Mutating a minibinder against 7,8-dihydroneopterin aldolase

The target, 7,8-dihydroneopterin aldolase from Alloprevotella: MIEIALHQLQFYAFHGCLPQERVVGGDYTVDVHLILPDATTAIEEDDLNGTVNYAGVYEVVREEMEKPSNLLEHVCGRINRRLLTTFPLISAVTLTLTKVNPPIGAACLGASVTITTKREEV

The starting binder, 87 residues long: GDAAAAAAEDDRWSAYTILQQVRWAARGANTGSDPPDTHPNTEERLERVLPVIKELLDGDSPAAAGMDPSTKDELKDLKREIEEALQ

In silico complex, binder last:
Amino acid sequence: MIEIALHQLQFYAFHGCLPQERVVGGDYTVDVHLILPDATTAIEEDDLNGTVNYAGVYEVVREEMEKPSNLLEHVCGRINRRLLTTFPLISAVTLTLTKVNPPIGAACLGASVTITTKREEV
Amino acid sequence: GDAAAAAAEDDRWSAYTILQQVRWAARGANTGSDPPDTHPNTEERLERVLPVIKELLDGDSPAAAGMDPSTKDELKDLKREIEEALQ
Repeated sequence: MIEIALHQLQFYAFHGCLPQERVVGGDYTVDVHLILPDATTAIEEDDLNGTVNYAGVYEVVREEMEKPSNLLEHVCGRINRRLLTTFPLISAVTLTLTKVNPPIGAACLGASVTITTKREEV
Repeated sequence: GDAAAAAAEDDRWSAYTILQQVRWAARGANTGSDPPDTHPNTEERLERVLPVIKELLDGDSPAAAGMDPSTKDELKDLKREIEEALQ
């Protein structure tokens, strides 16, 4: 078993329920954590088919982040399902989506949602 | 459901949250650093915020009607400062 992570992917996006969020947009980060239950081929044989391409993972995240949504939970759900359907080697995805400097009327560095989706759930 | 009705009752918070976004947008100008290509630069962020400020100050929106004077003064100052920066 191996765990693969992309840390603090940075996006500018237009998610949220407030009208100005749709117009102004905001800064977001995404942390992706992938579980690959069988890593023998990648570890022992240096075979690219035994692992997941980080650039491909990023591209899925980027494409879904470009689709504005009211709820961060909805965005996470779309990303996790696409990662599982796109990369057969992944058995589980944990994704944390953070809205940086959220518009809540108080000083706050970020508000986040973390969702874990397992292959049997898709 | 009508999201416009819910948004109208949060208009005071909308004005204050716009102040937060303007201050955040200005951070890049103070550092002198270019943002990643996937992110707007300071000028582009200010261009997005300015119309929202103008609507709050000059419109008949519920946010304009419920805005306290100090928030309104800050928005007027920021509007002028942004307009000068975008010349």

The site on the target included a helical stretch from Gln20 to Val24, strand residues such as Tyr12 and Asp27, and a loop from Asn101 to Ala106. The binder's second helix lay against that loop and the target's Gln20. A binder loop met Gln10, Phe11 and Tyr12, and its third helix touched Tyr12, Val23, Val24 and Asp27. All structures and outcomes here are a computer model's predictions, not measurements.

Each step mutated the best design so far and was compared with it. Mutations always refer to the binder.

Step 1. L75A shortened Leu75, in the binder's fourth helix, which had no lasting contact with the target. The prediction was essentially unchanged, and the starting design stayed. Ala75 did not engage the target either. A few contacts shifted elsewhere, but this position probably lay too far from the interface to matter.

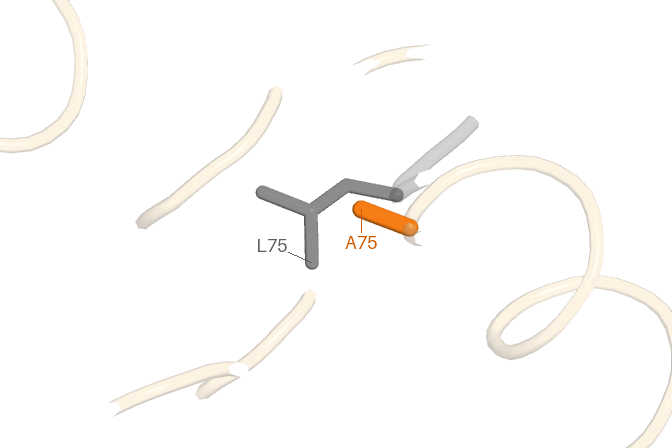
The L75A site has no target residue near enough to draw; close-ups show old side chains in gray, new ones in orange and target residues in blue. Each close-up shows one of several predicted models, with close polar atoms joined by dashes; the text follows the consensus of the predictions, so the two can differ.

Step 2. Q21L replaced Gln21, in the second helix, which only grazed the target's Gln20, Val24 and Gly25. The variant came out ahead in the prediction and became the best design so far. Leu21 packed against the target's Gln20, Glu21, Val24 and Pro103, bridging the helical stretch and the loop. A branched hydrocarbon probably suited the nonpolar surfaces of valine and proline better than an amide, which needs hydrogen-bond partners when buried.

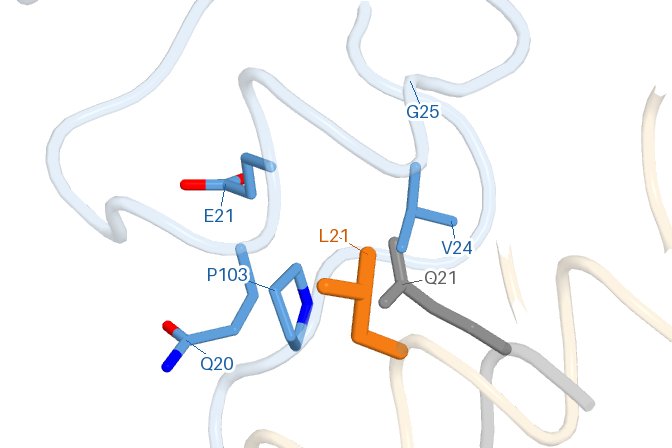
Q21L is shown with the target's Gln20, Glu21, Val24, Gly25 and Pro103.

Step 3. I18L and R48Y changed Ile18, which rested on the target's Gln20, and Arg48 of the third helix, which lay against its Phe14. By the model, this variant was far less likely to bind, and it was dropped. No reliable placement on the target emerged. Leucine branches differently from isoleucine, and tyrosine lacks arginine's charge and flexibility, so either could have spoiled the fit.

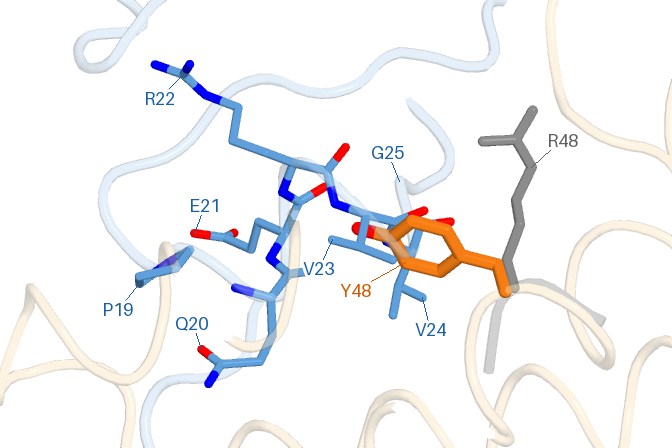
R48Y is overlaid on the earlier pose, beside target residues Pro19 to Gly25.

Step 4. I18K and L21M altered two neighbors on the second helix, both touching the target's Gln20, with Leu21 also meeting Glu21, Val24 and Pro103. The pair fell far behind in the prediction and was discarded. The model could not settle on a binding mode. Lysine may have put a charge where nonpolar packing was needed, though the more flexible methionine could also have contributed.

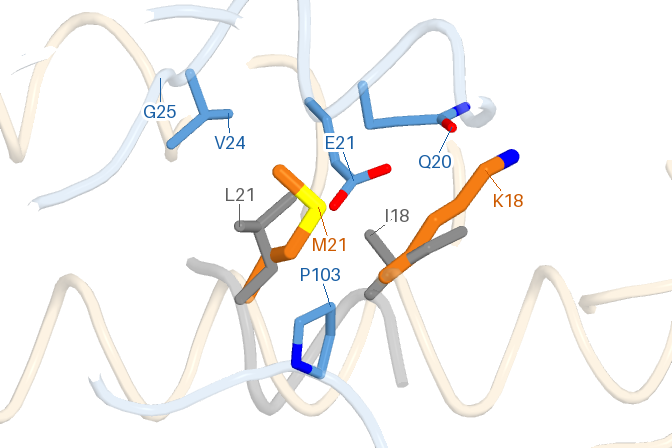
L21M and I18K appear with the target's Gln20, Glu21, Val24 and Pro103.

Step 5. V22L added one carbon to Val22, a second-helix residue that just brushed the target's Val24. Binding became much less likely in the model, so valine stayed. The complex had no dependable arrangement. So faint a contact does not explain the loss; perhaps leucine crowded the binder's own helices.

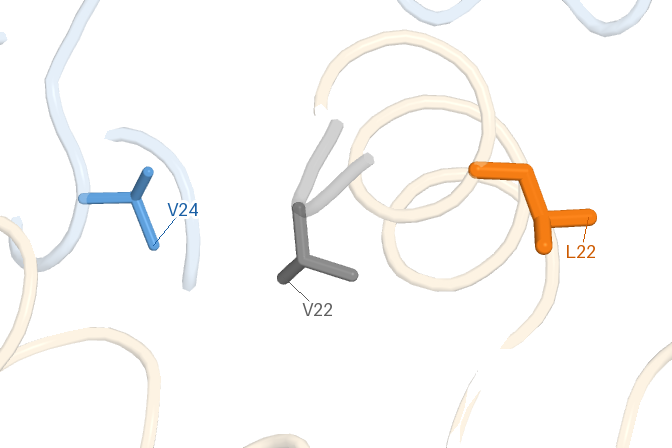
V22L is overlaid on the earlier pose, next to the target's Val24.

Step 6. T17V, T38S and H39P came together. In the second helix, Thr17 lay on the target's Pro103. In the binder's loop, Thr38 skimmed the target's Gln10, Tyr12 and Tyr58, while His39 packed on Gln10, Phe11 and Tyr12. The model judged the variant more likely to bind, and all three mutations were carried forward. Val17 still met Pro103, but Ser38 made no stable contact and Pro39 only brushed Tyr12. Trading threonine's hydroxyl for a methyl may have suited the proline ring, and Pro39 may have stiffened the binder's loop, but no mutation was tested alone.

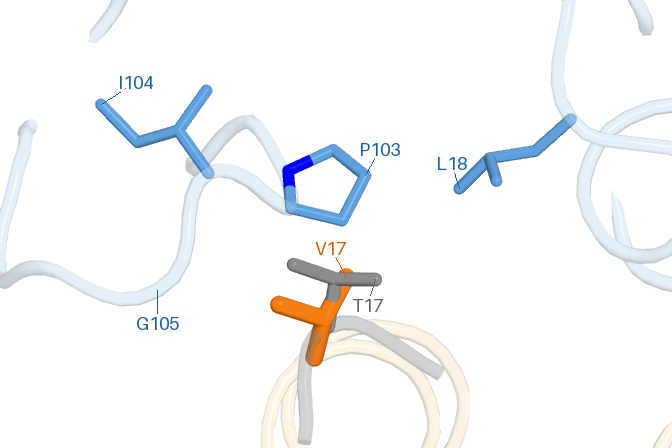
T17V is shown with the target's Leu18, Pro103, Ile104 and Gly105.

Step 7. V17F, L21A and R45K changed Val17, on the target's Pro103; Leu21, between its Gln20, Glu21, Val24 and Pro103; and Arg45 of the third helix, on its Tyr12. This combination came out behind in the prediction and was not kept. The binder sat differently, with Phe17 reaching the target's Gln20, Glu21 and Pro103, Ala21 holding only Val24, and Lys45 making no regular contact. The larger ring apparently took over some of leucine's partners without making up for the other changes.

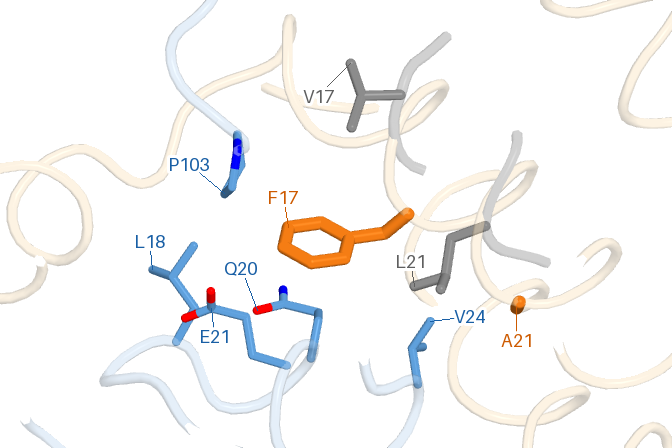
V17F and L21A are overlaid in the variant's pose, with the target's Leu18, Gln20, Glu21, Val24 and Pro103.

Step 8. L21S put a small polar residue in place of Leu21, which spanned the target's Gln20, Glu21, Val24 and Pro103. The prediction worsened sharply, and leucine was retained. The model found no convincing complex. This single mutation gave direct evidence that the position mattered, presumably because serine was too short and polar to cover the patch.

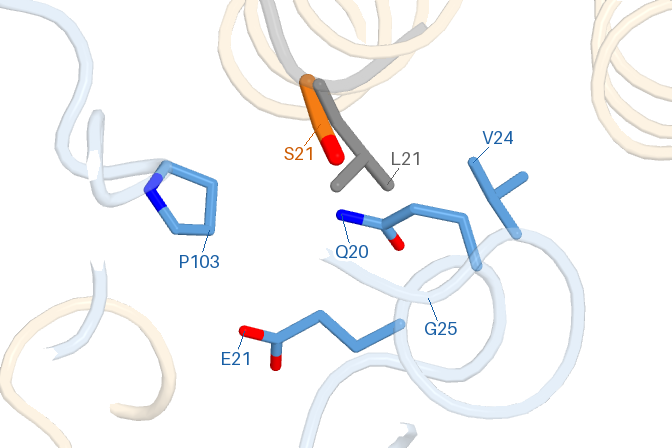
L21S appears among the target's Gln20, Glu21, Val24, Gly25 and Pro103.

Step 9. I18H, Q20M and V22M all fell in the second helix. Ile18 touched the target's Gln20, and Val22 grazed its Val24. The binder's own Gln20 packed on the target's Pro103 and hydrogen-bonded to the backbone of Ile104, Gly105 and Ala106. The variant was much less likely to bind, by the model, and was set aside. Its position on the target was uncertain. Methionine cannot reproduce an amide's hydrogen bonds, which offers one explanation, although enlarging Val22 had already been costly by itself.

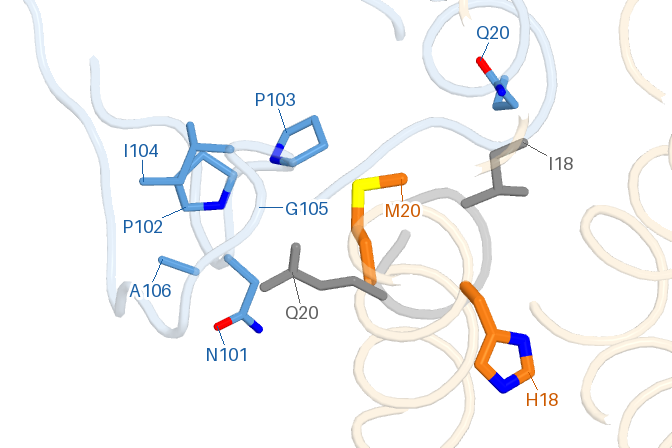
Q20M and I18H are shown with the target's Gln20 and residues Asn101 to Ala106.

Step 10. P40E, R45W and R48E replaced Pro40 and Arg45, both against the target's Tyr12, and Arg48, which packed on its Phe14 and hydrogen-bonded to the backbone of Val23. The prediction put the variant far behind, and none of the three was kept. No clear binding mode remained. Removing two positive charges and adding two negative ones may have been unfavorable near the target's Glu21 and Asp27, and tryptophan's bulk was another possible burden.

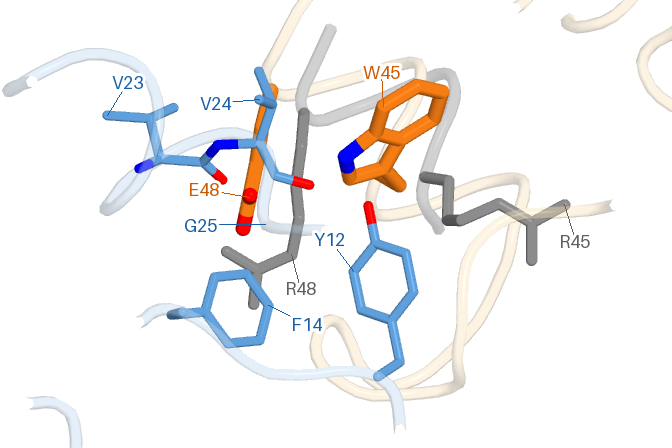
R45W and R48E are overlaid on the earlier pose, with the target's Tyr12, Phe14, Val23 and Val24.

Step 11. T31E and D37P changed two binder loop residues, neither in consistent contact with the target. The result was more likely to bind, by the model, and took over as the best design so far. Neither new residue engaged the target. Elsewhere, the binder's Gln20 gained a hydrogen bond to the backbone of the target's Pro102, while Pro40 lost its contact with the target's Tyr12. Any benefit was probably indirect, perhaps through the shape of the binder's loop.

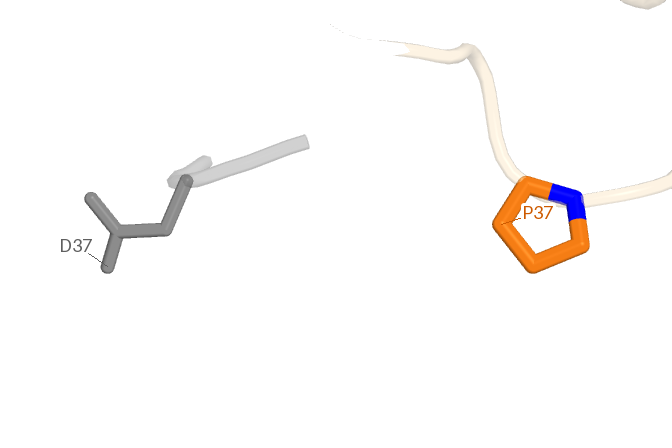
D37P is overlaid in the variant's pose, with no target residue close enough to draw.

Step 12. D2E, L21K and V49L altered Asp2, near the binder's N-terminus and against the target's Leu71; Leu21, in its patch around the target's Val24 and Pro103; and Val49 of the third helix, also on Val24. This set trailed by a wide margin in the prediction and was discarded. The model could not place it with confidence. Burying lysine's charge at position 21 was a plausible cause, consistent with the serine result, but it was not isolated.

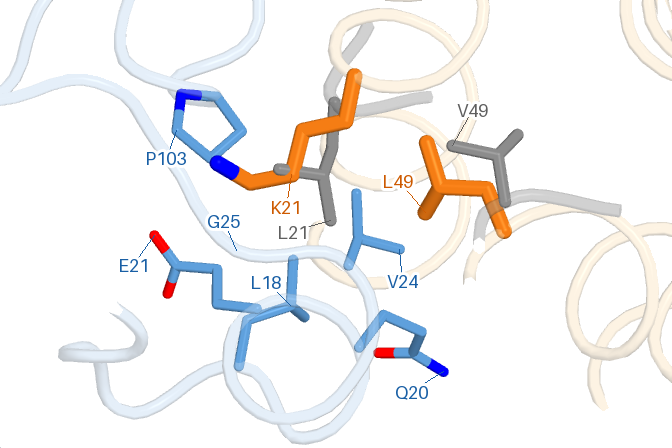
L21K and V49L are overlaid on the earlier pose, with the target's Gln20, Glu21, Val24 and Pro103.

Step 13. I18L, Q20K and W24Y changed three second-helix residues. Ile18 rested on the target's Gln20, and the binder's Gln20 hydrogen-bonded to the target's backbone at Pro102 and Ile104 to Ala106. Trp24 hydrogen-bonded to the target's Asp27 and packed on Val100 and Asn101. The model rated binding far less likely, so the best design so far stood. Leu18 preserved its contact, and Tyr24 kept Asp27 and Asn101 but lost Val100. Lys20 held nothing steadily. Its lost hydrogen bonds seemed the likeliest cause: glutamine's amide both donates and accepts them, whereas lysine's charged tip only donates.

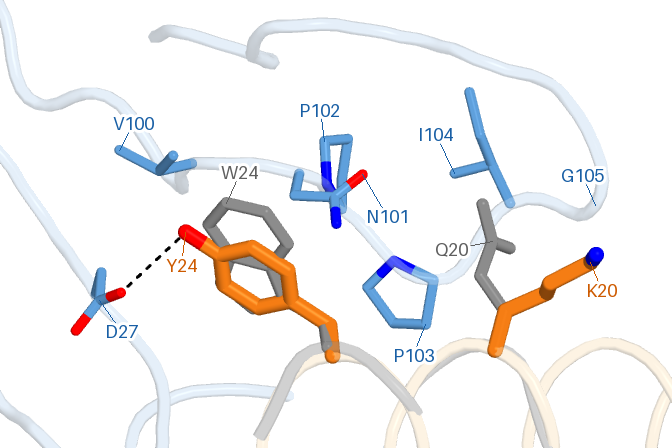
W24Y and Q20K appear with the target's Asp27 and residues Val100 to Gly105.

Step 14. Q20H, L21F and R27K replaced Gln20, bonded to the backbone of the target's loop; Leu21, packed around the target's Val24 and Pro103; and Arg27, a loop residue forming a salt bridge with the target's Asp27. The variant finished well behind in the prediction, a large loss, and was dropped. It had no trustworthy pose. Lysine preserved the positive charge, so suspicion fell more on the two rigid rings, which may not have fitted where glutamine and leucine had.

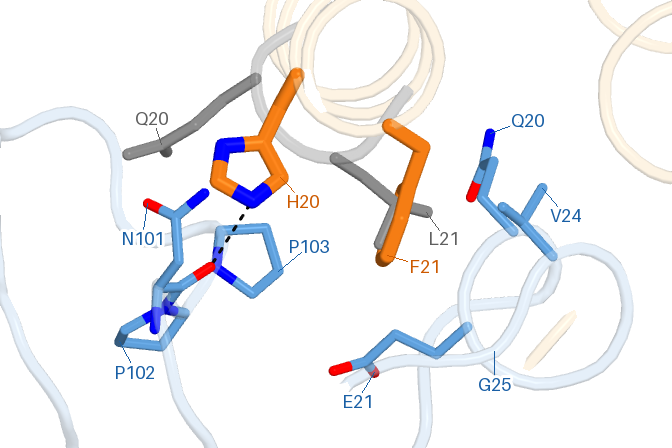
L21F and Q20H are shown with the target's Gln20, Glu21, Val24 and Asn101 to Pro103.

Step 15. Y16K exchanged Tyr16, a second-helix residue lying on the target's Gly105, for lysine. By the model, the mutant was much less likely to bind, and tyrosine stayed. Lys16 formed no persistent contact. Glycine leaves its backbone exposed, and a flat aromatic ring probably covered that surface in a way a flexible, charged chain could not.

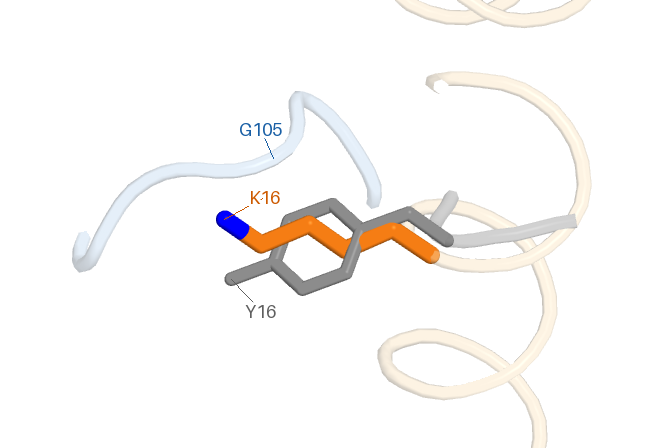
Y16K appears beside the target's Gly105.

Step 16. V17F and I18S changed Val17, on the target's Pro103, and Ile18, on its Gln20. The prediction placed this pair far behind, and neither was adopted. No well-defined complex was found. Phe17 had made contacts in step 7, so the lost bulk at position 18 may have mattered, but the earlier variant had also shrunk Leu21, possibly making room for the ring.

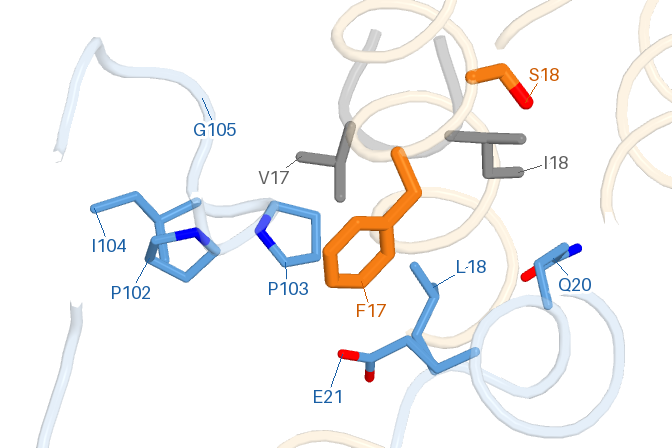
V17F and I18S are overlaid on the earlier pose, with the target's Leu18, Gln20, Glu21 and Pro102 to Gly105.

Step 17. D2S and P40L replaced Asp2, which touched the target's Leu71, and Pro40, a loop residue by then without a stable contact. The variant came out far ahead in the prediction and became the best design so far. Ser2 made no lasting contact, while Leu40 packed on the target's Tyr12. Nearby, Pro39 settled against the target's Gln10 and Phe11, and Ser38 hydrogen-bonded to Asp27. Arg45 lost a salt bridge with the target's Asp27, and Val49 lost its contact with Val24. Leucine may have helped seat the loop on the target's strands, although removing Asp2's charge could have contributed too.

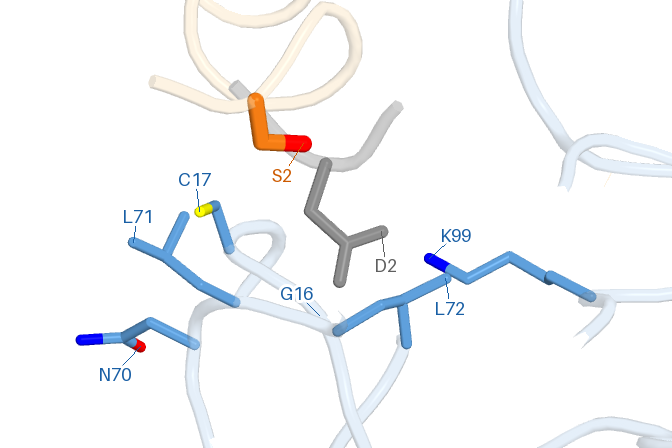
D2S is shown with the target's Gly16, Cys17, Asn70, Leu71, Leu72 and Lys99.

The best design overall was the one from step 17: GSAAAAAAEDDRWSAYVILQLVRWAARGANEGSDPPPSPLNTEERLERVLPVIKELLDGDSPAAAGMDPSTKDELKDLKREIEEALQ

It carried D2S, T17V, Q21L, T31E, D37P, T38S, H39P and P40L. By the model, it was far more likely to bind than the starting design, and its interface was predicted with confidence.

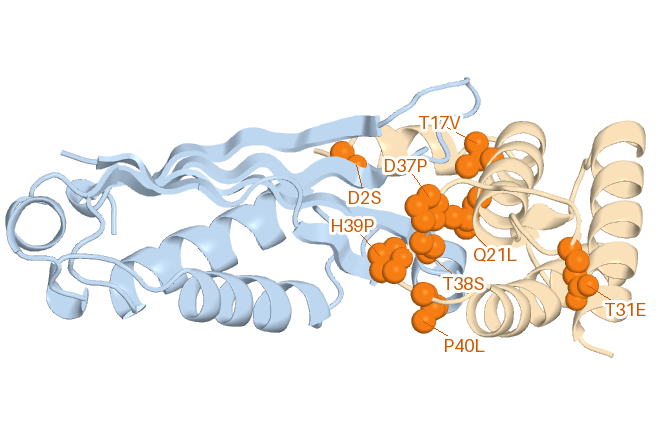
The whole final complex has the target in pale blue, the binder in pale orange and the side chains that differ from the start as orange spheres.

Against this target, the predictions favored a binder helix with leucine at position 21, bridging the target's Val24 and Pro103, and tyrosine at 16, covering Gly105. Single mutations supported both. Evidence from combined mutations also pointed to glutamine at 20 for hydrogen bonds to the target's loop backbone, and to compact nonpolar residues at 17 and 18. Around the target's Asp27, the favored design placed Trp24, Arg27 and Ser38 as polar partners. It covered the target's Tyr12 with Pro39, Leu40 and Arg45, and met the region around Val23 and Val24 with Arg48 and Val52.

The predictions argued against serine at binder position 21, lysine at 16 and anything larger than valine tried at 22. With less certainty, they also disfavored replacing the binder's Ile18, Gln20, Arg45 or Arg48, or putting a charge or a large ring at 21.